# Shaping a minibinder for a fungal cupin

How does a small helical protein hold on to a surface made largely of loops? This site, on a cupin type-2 domain-containing protein from Massarineae, mixed oily and aromatic side chains with acidic ones and exposed backbone. A binder had to cover the greasy parts without stranding polar groups away from water.

Target sequence: MSMVAQPIVLSARDIQNMPEEGFLDGSTGGNVTWKTLLSSSRTSSDTLTSGLARCAAKGGQLKCHRHAHAEIYHVVQGHGTVTIDGKQQEVGKGDVVFIPGNSEHGIRNDHQEEDLVWLYVFAADKFEDVVYRFSEDATKAKL

Starting binder, 77 residues: ESIMKRIILKVAKENAGDPKKIKKKLIELLRSLHGRKAAELVDKIASAASMEEKEKYVDELMKAFPKYFKEQDEALQ

A model of the two together, with the target as the first chain:
């Protein structure tokens, strides 16, 4: 844990210039990408990890999964459908979604022309502490 | 010692001399791992010249993602 967290402001221009990231095998998690905004492995921050995620139009998604940390989504662009514990709900720009720890969830882009973009926040010091368990990845124990 | 570490090093040893094949197999093995740091270290494991250097990078990967490797090892027991 960092000894000292500092105030941080990331400008929109700084965020625009950040490289996108993803899972090592994108077919497992779908075609979601993101920019890590705050994570104690990269920034002088603690307690919260945050980033800006994107799913492309025409079926981009983050497939259903779970992790121990509770999470918030705040949709900043586009329209989509969240699934939480099997229950689906449409979401769009301005909406906030709370996902309890260990709840199975996913989100998909329902739009044909516009990217779905959301801010995510984990109750975690750093993103590396969030372990994804994808619902379809029942075979990882066979490796 | 970590079960996942042994598996990663076995993949690298069995495919020595073929970094592209090592990388492909490690991406498949570690497919839910995420971020640029993970991708960078997987590439270094695949391309390192010796098994000693590969093991160094595996240790770095495990240090960077300790909860991931703990959960994977527990799932394999």
């Amino acid at each position: 844990m960092s000894m000292v967290a500092q105030p941080i402001v990331l400008s929109a221009r700084d965020i625009q210039n950040m490289p996108e990231e993803g899972f090592l095998d994108g077919s497992t998690g779908g075609n979601v990408t993101w920019k890590t905004l705050l994570s104690s492995s990269r920034t002088s921050s603690d307690t919260l990890t945050s980033g800006l995620a994107r799913c492309a139009a025409k079926g981009g998604q983050l497939k259903c999964h779970r992790h121990a940390h509770a999470e918030i989504y705040h949709v900043v662009q586009g329209h989509g459908t969240v699934t939480i514990d099997g229950k689906q709900q449409e979401v769009g720009k301005g909406d906030v979604v709370f996902i309890p720890g260990n709840s199975e969830h996913g989100i998909r882009n329902d739009h044909q022309e516009e990217d779905l973009v959301w801010l995510y926040v984990f109750a975690a010091d750093k993103f590396e502490d969030v372990v994804y368990r994808f619902s379809e990845d029942a075979t990882k124990a066979k490796l | 010692e970590s079960i996942m570490k042994r598996i990663i090093l076995k993949v690298a040893k069995e495919n020595a001399g073929d970094p592209k094949k090592i990388k492909k197999k490690l991406i498949e093995l570690l497919r839910s791992l995420h971020g640029r740091k993970a991708a960078e270290l997987v590439d270094k494991i695949a391309s390192a010249a010796s098994m000693e250097e590969k093991e160094k990078y595996v240790d770095e990967l495990m240090k960077a993602f300790p909860k991931y490797f703990k959960e994977q090892d527990e799932a394999l027991q």

Every structure and outcome here came from a computer's prediction of the interface, and none from a laboratory measurement. Each round altered the template, meaning the best design so far.

## Round 1: L to F at position 33

We began with binder L33, a loop residue that rested against target L24 and hydrogen-bonded to it, backbone to backbone. In the prediction, the change to F seemed to do nothing, so the template stayed. F33 kept both interactions, suggesting that either hydrophobic side chain could serve.

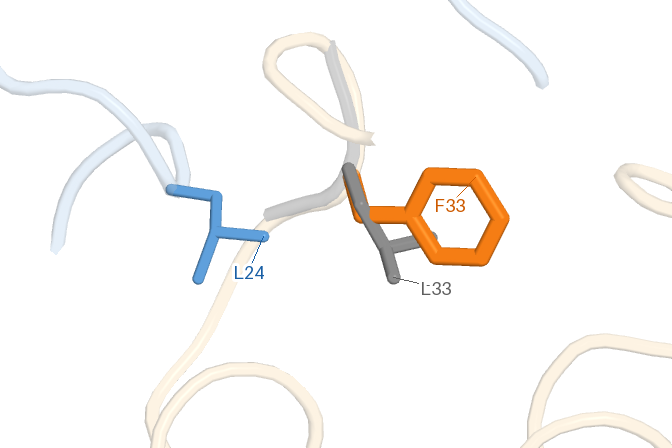
L to F at position 33 beside target L24, with the old side chain gray, the new one orange and target residues blue. The close-ups each come from a single predicted structure, whose polar contacts are dashed; only those that persist from model to model count as bonds in the text.

## Round 2: H to S at position 34, A to L at position 75

Binder H34 nestled among target F23, W34, F127 and Y132 and hydrogen-bonded to the backbone of V130, while binder A75 had no steady partner. The predicted outcome was a loss of binding, and both substitutions were dropped. S34 reached only F23 and W34, and L75 found no partner. Serine probably underfilled the aromatic pocket, though its effect was not isolated.

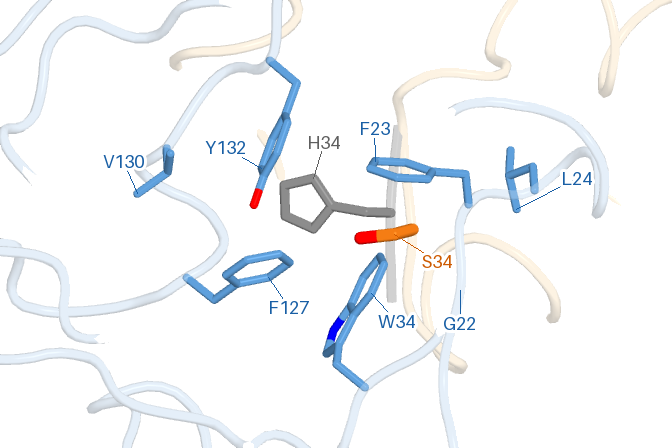
H to S at position 34, with target F23, W34, F127, V130 and Y132.

## Round 3: R to A at position 31, G to K at position 35

Binder R31 touched target D25, hydrogen-bonded to T28 and formed a salt bridge with D137. Binder G35 bonded to the backbone of target G22. Judged against the template, the pair conferred diminished predicted binding and was discarded.

A31 traded its polar side-chain contacts for backbone bonds to target L24 and D25. K35 kept its bond and leaned on L24, but binder L33 lost its packing there, and binder H34 lost target W34 and V130. The lysine may have crowded the loop.

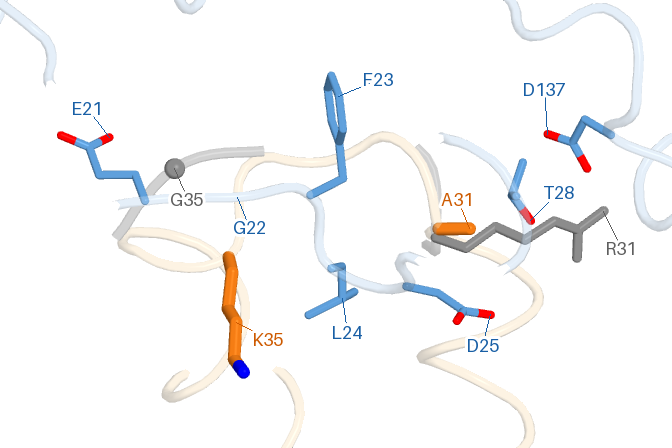
R to A at position 31 and G to K at position 35, with target G22, L24, D25, T28 and D137.

## Round 4: R to M at position 31

Here binder R31, with its links to target T28 and D137, changed alone. The mutant was expected to bind less avidly than the template and was set aside. M31 lay against target D25, T28 and D137, apparently giving up the polar bonds with nothing to replace them.

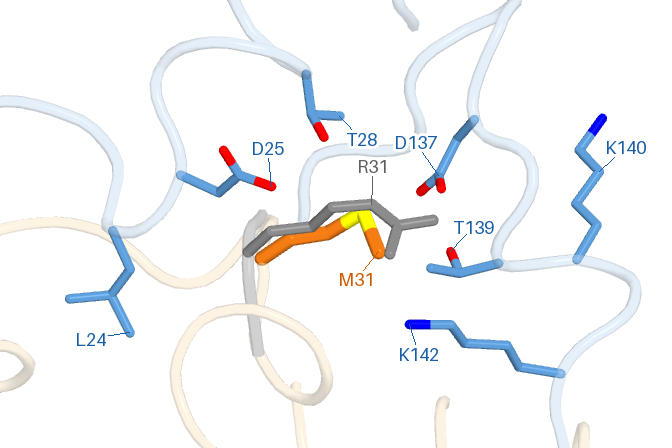
R to M at position 31, with target D25, T28 and D137.

## Round 5: G to A at position 35

Binder G35, the backbone partner of target G22, gained a methyl group. Introducing it decreased predicted affinity, so glycine stayed. A35 lost the hydrogen bond and only grazed target E21, G22, R42 and E128. Together with the lysine variant, this suggested a turn that accommodated side chains poorly.

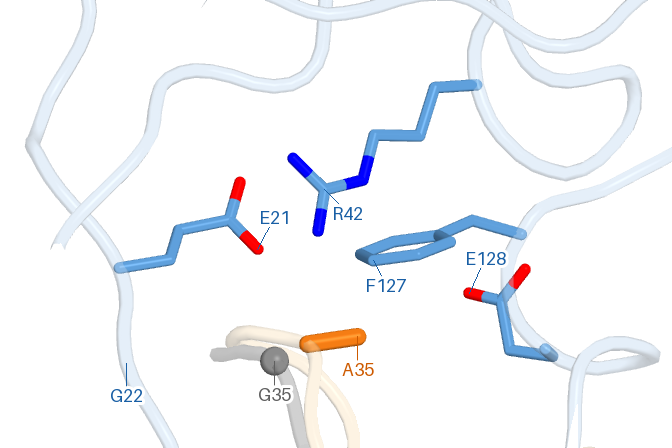
G to A at position 35, with target E21, G22, R42 and E128.

## Round 6: L to D at position 33, L to Y at position 76

Binder L33 sat on target L24, whereas binder L76 had no lasting contact. Here was the takeaway: predicted binding deteriorated sharply, and the pair was rejected. The variant could not be placed on the target with confidence. A charge against oily L24 was a plausible cause, although Y76 may have contributed.

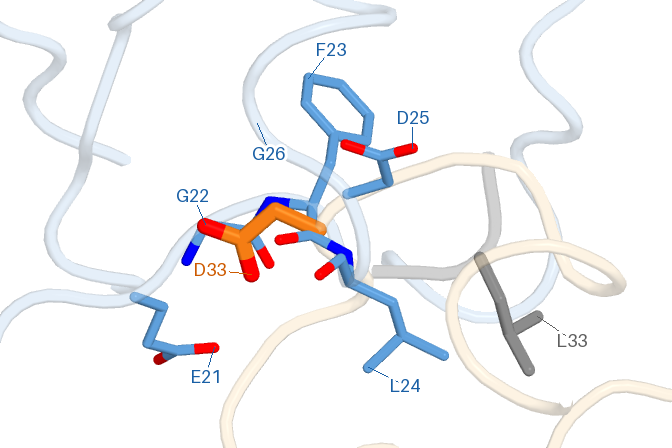
L to D at position 33, laid onto the earlier design's pose, with target F23, L24 and D25.

## Round 7: E to K at position 28, R to G at position 31

Binder E28 had no steady partner, and binder R31 still engaged target D25, T28 and D137. The change seemed to help predicted binding, and this became the template.

The backbone of K28 bonded to target K140, and G31 made backbone bonds to target L24 and D25. Glycine may have let the chains draw close enough to repay the lost salt bridge, while lysine may have suited the acidic neighborhood. Neither was tested alone.

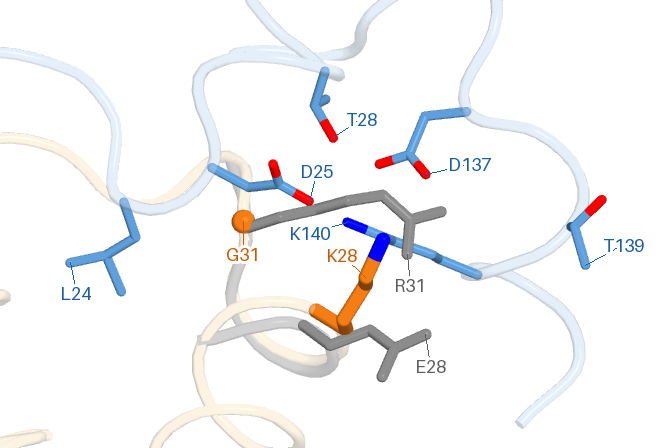
R to G at position 31 and E to K at position 28, with target L24, D25 and K140.

## Round 8: L to I at position 33

Binder L33, still on target L24, became its isomer. The computed outcome was a loss of binding, so leucine remained. I33 made the same contacts, leaving the loss unexplained. Perhaps branching next to the backbone, which both L and F lack, strained the loop.

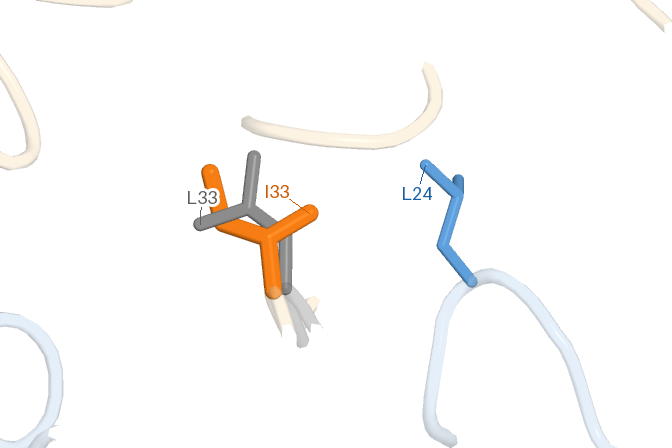
L to I at position 33, with target L24.

## Round 9: L to F at position 33

The same partner of target L24 became phenylalanine again, now in the newer template. This conferred no real change in predicted binding and was not kept. F33 preserved leucine's contacts, and new hydrogen bonds from binder H34 and Y68 to the target backbone brought no evident benefit.

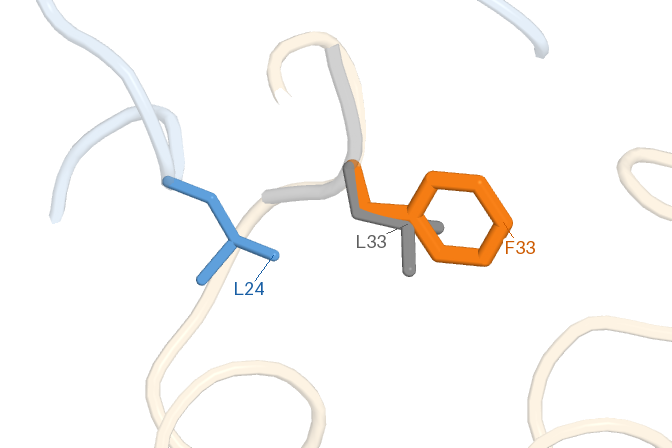
L to F at position 33 in the newer template, with target L24.

## Round 10: S to T at position 32, F to A at position 65

Binder S32 touched target F134, and binder F65 lay against target E128. The mutant was expected to bind less avidly and was dropped. T32 added contact with target T28, but A65 reached nothing, and binder G35 lost its bond to target G22. Either a crowded loop or the missing ring could have been responsible.

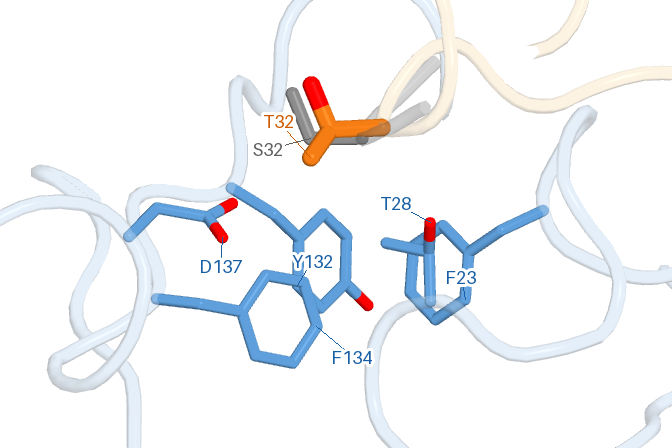
S to T at position 32, with target T28 and F134.

## Round 11: L to M at position 30

Binder L30 only brushed target L24. Introducing methionine increased predicted affinity, and M30 joined the template. It touched L24 just as lightly, so the contacts offered no explanation. Its flexible side chain may have helped the loop settle.

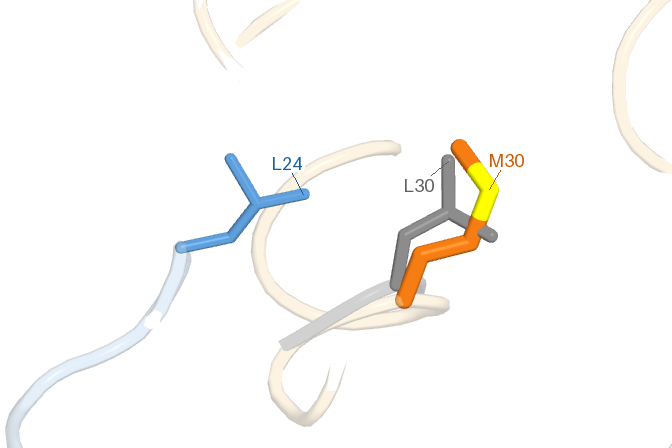
L to M at position 30, with target L24.

## Round 12: S to H at position 32, R to Q at position 36

Binder S32 met target F134, while binder R36 stretched over target P19 and E21. This time, modelled binding deteriorated greatly, and neither substitution survived. H32 added contact with target T28 and a hydrogen bond to D137, but Q36 lost P19. Uncovering the proline or enlarging position 32 may have outweighed the new bond.

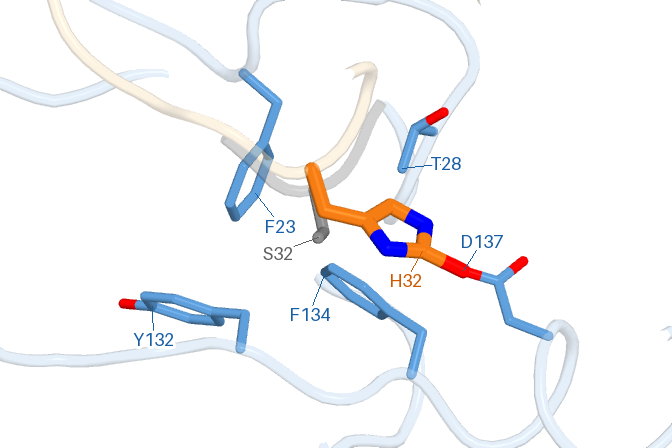
S to H at position 32, with target T28, F134 and D137.

## Round 13: V to Y at position 42, K to N at position 67

Binder V42 grazed target L24, and binder K67 formed a salt bridge with target D129. The change seemed to hurt predicted binding badly, so the template stood.

Y42 pressed on L24, and N67 exchanged the salt bridge for a bond to the backbone of D129. Meanwhile, binder G31 and L33 lost their backbone bonds to the target. The tyrosine may have pried the loop away, compounding the lost charge pair.

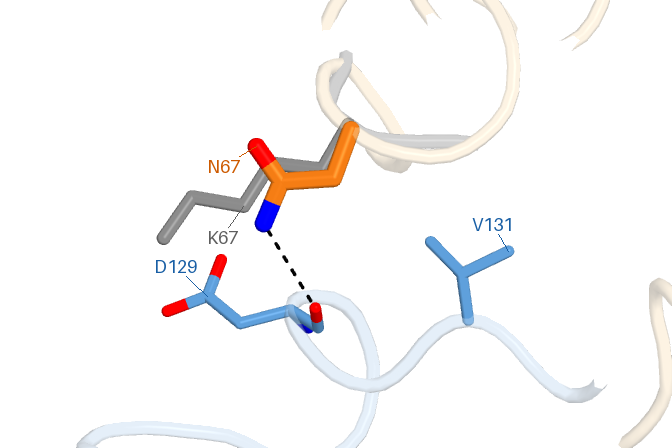
K to N at position 67, with target D129 and V131.

## Round 14: I to V at position 27

Binder I27 rested on target D25. The predicted outcome of shortening it was no real change in binding, and isoleucine stayed. V27 touched both L24 and D25, suggesting that the extra carbon was dispensable.

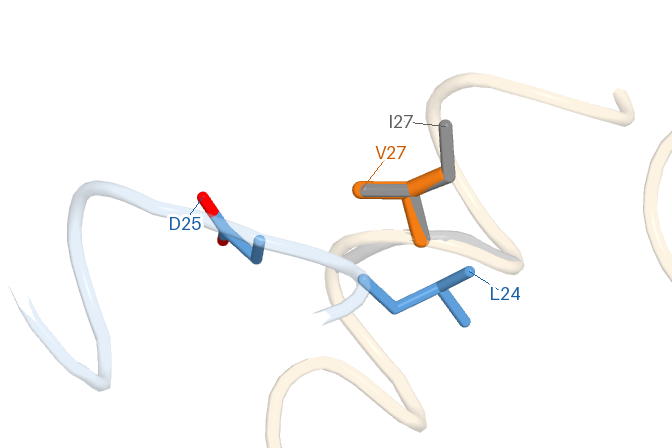
I to V at position 27, with target L24 and D25.

## Round 15: F to H at position 65, E to Y at position 71

Binder F65 covered target E128, while binder E71 touched target V131 and paired with R133. Against the template, these substitutions made no difference to predicted binding and were not adopted. H65 still met E128, and Y71 lay against V131 and R133. Ring packing may have offset the lost salt bridge.

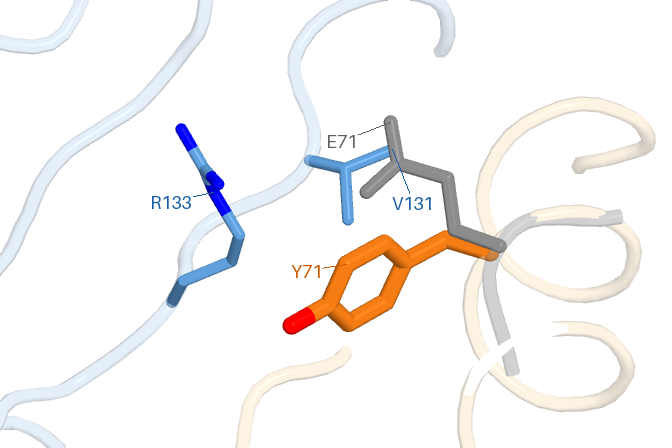
E to Y at position 71, with target V131 and R133.

## Round 16: I to L at position 27, R to F at position 36

Binder I27 contacted target D25, and binder R36 contacted target P19 and E21. The mutant was expected to bind more avidly, and it became the template.

L27 shifted onto target L24. F36 spread across target P19, E20 and E21, with a backbone hydrogen bond to E21. Aromatic rings pack well on proline, and removing arginine may also have eased repulsion from nearby target R42. The credit could not be divided between the substitutions.

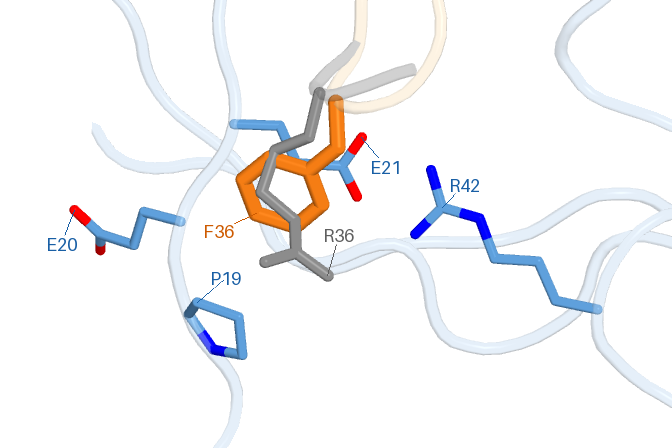
R to F at position 36, with target P19, E20, E21 and R42.

## Round 17: K to N at position 28, K to A at position 67

By now, binder K28 formed a salt bridge with target D25 and a hydrogen bond with target S27. Binder K67 paired with target D129. Removing both lysines decreased predicted affinity, so they were retained. N28 and A67 only skimmed the target, and the lost charge pairing was the likely cost.

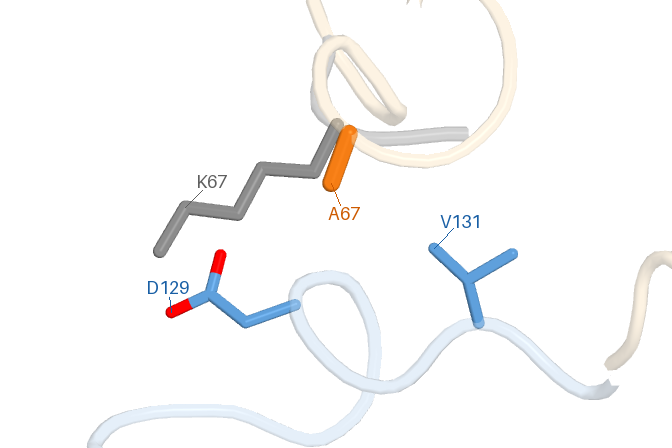
K to A at position 67, with target D129 and V131.

## Round 18: F to M at position 65, Y to W at position 68

Binder F65 and Y68 lay on target E128 and V131, respectively. The takeaway was that computed binding fell steeply, and the pair was discarded. Both new residues kept those partners, but binder G35 lost its bond to target G22, and binder I7 met target L143. The altered shapes may have tilted the binder.

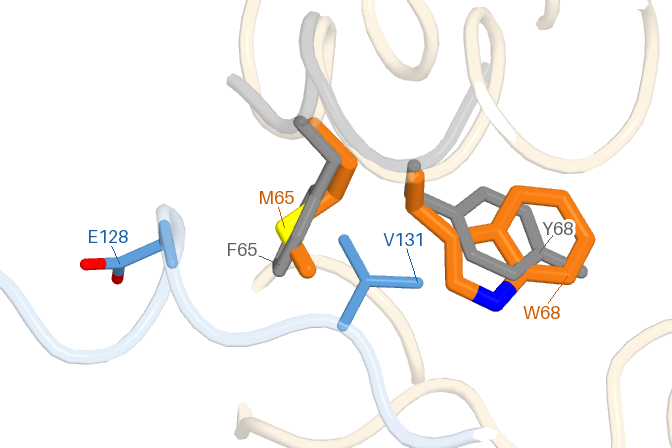
Y to W at position 68 and F to M at position 65, with target E128 and V131.

## Round 19: K to E at position 28, G to R at position 31

These substitutions restored the starting residues in place of binder K28, which engaged target D25 and S27, and binder G31, which bonded to the backbone of target L24 and D25. The change seemed to hurt predicted binding severely and was rejected. E28 had no steady partner, and R31 merely rested on target T28. New contacts between binder S32 and target Y132 apparently could not repay the losses.

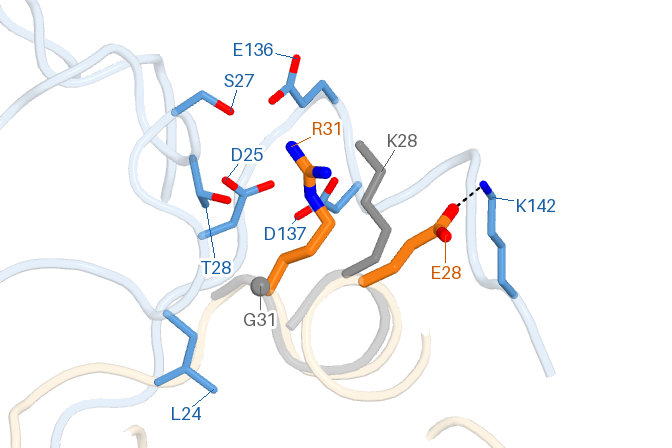
G to R at position 31 and K to E at position 28, with target L24, D25, S27 and T28.

## What this target wanted from a binder

The best design came from round 16. It carried L27, K28, M30, G31 and F36, had a confidently modelled interface, and was predicted to bind far better than the start.

Final binder: ESIMKRIILKVAKENAGDPKKIKKKLLKLMGSLHGFKAAELVDKIASAASMEEKEKYVDELMKAFPKYFKEQDEALQ

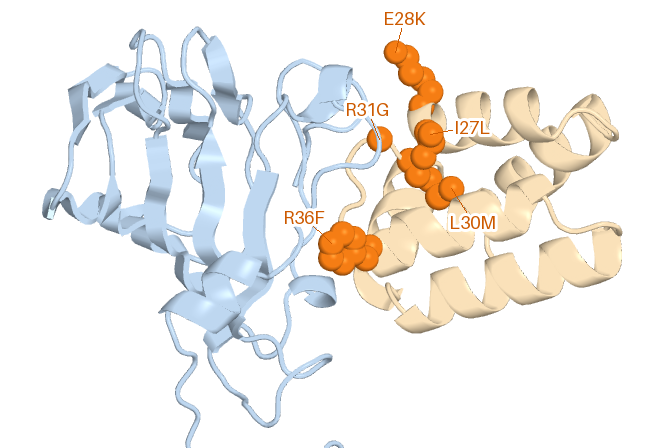
The final complex, with the target pale blue, the binder pale orange and side chains that differ from the start as orange spheres.

The predictions favored a binder loop lying backbone to backbone with target G22, L24 and D25, using glycines at 31 and 35. Between them, they favored small S32, L or F at 33, and H34 in the target's aromatic pocket. Nearby, they preferred M30, an aliphatic residue at 27, and F36 over target P19.

Around that core, the favored design paired binder K28 and K67 with target D25 and D129, and set binder F65 and Y68 against target E128 and V131. Binder E71 paired with target R133 but appeared replaceable.

The predictions disfavored alanine at 35 and isoleucine at 33. Less certainly, since these came in paired substitutions, they warned against charge at 33, shrinking H34, removing the lysines, and adding bulk at 32, 42 or 68.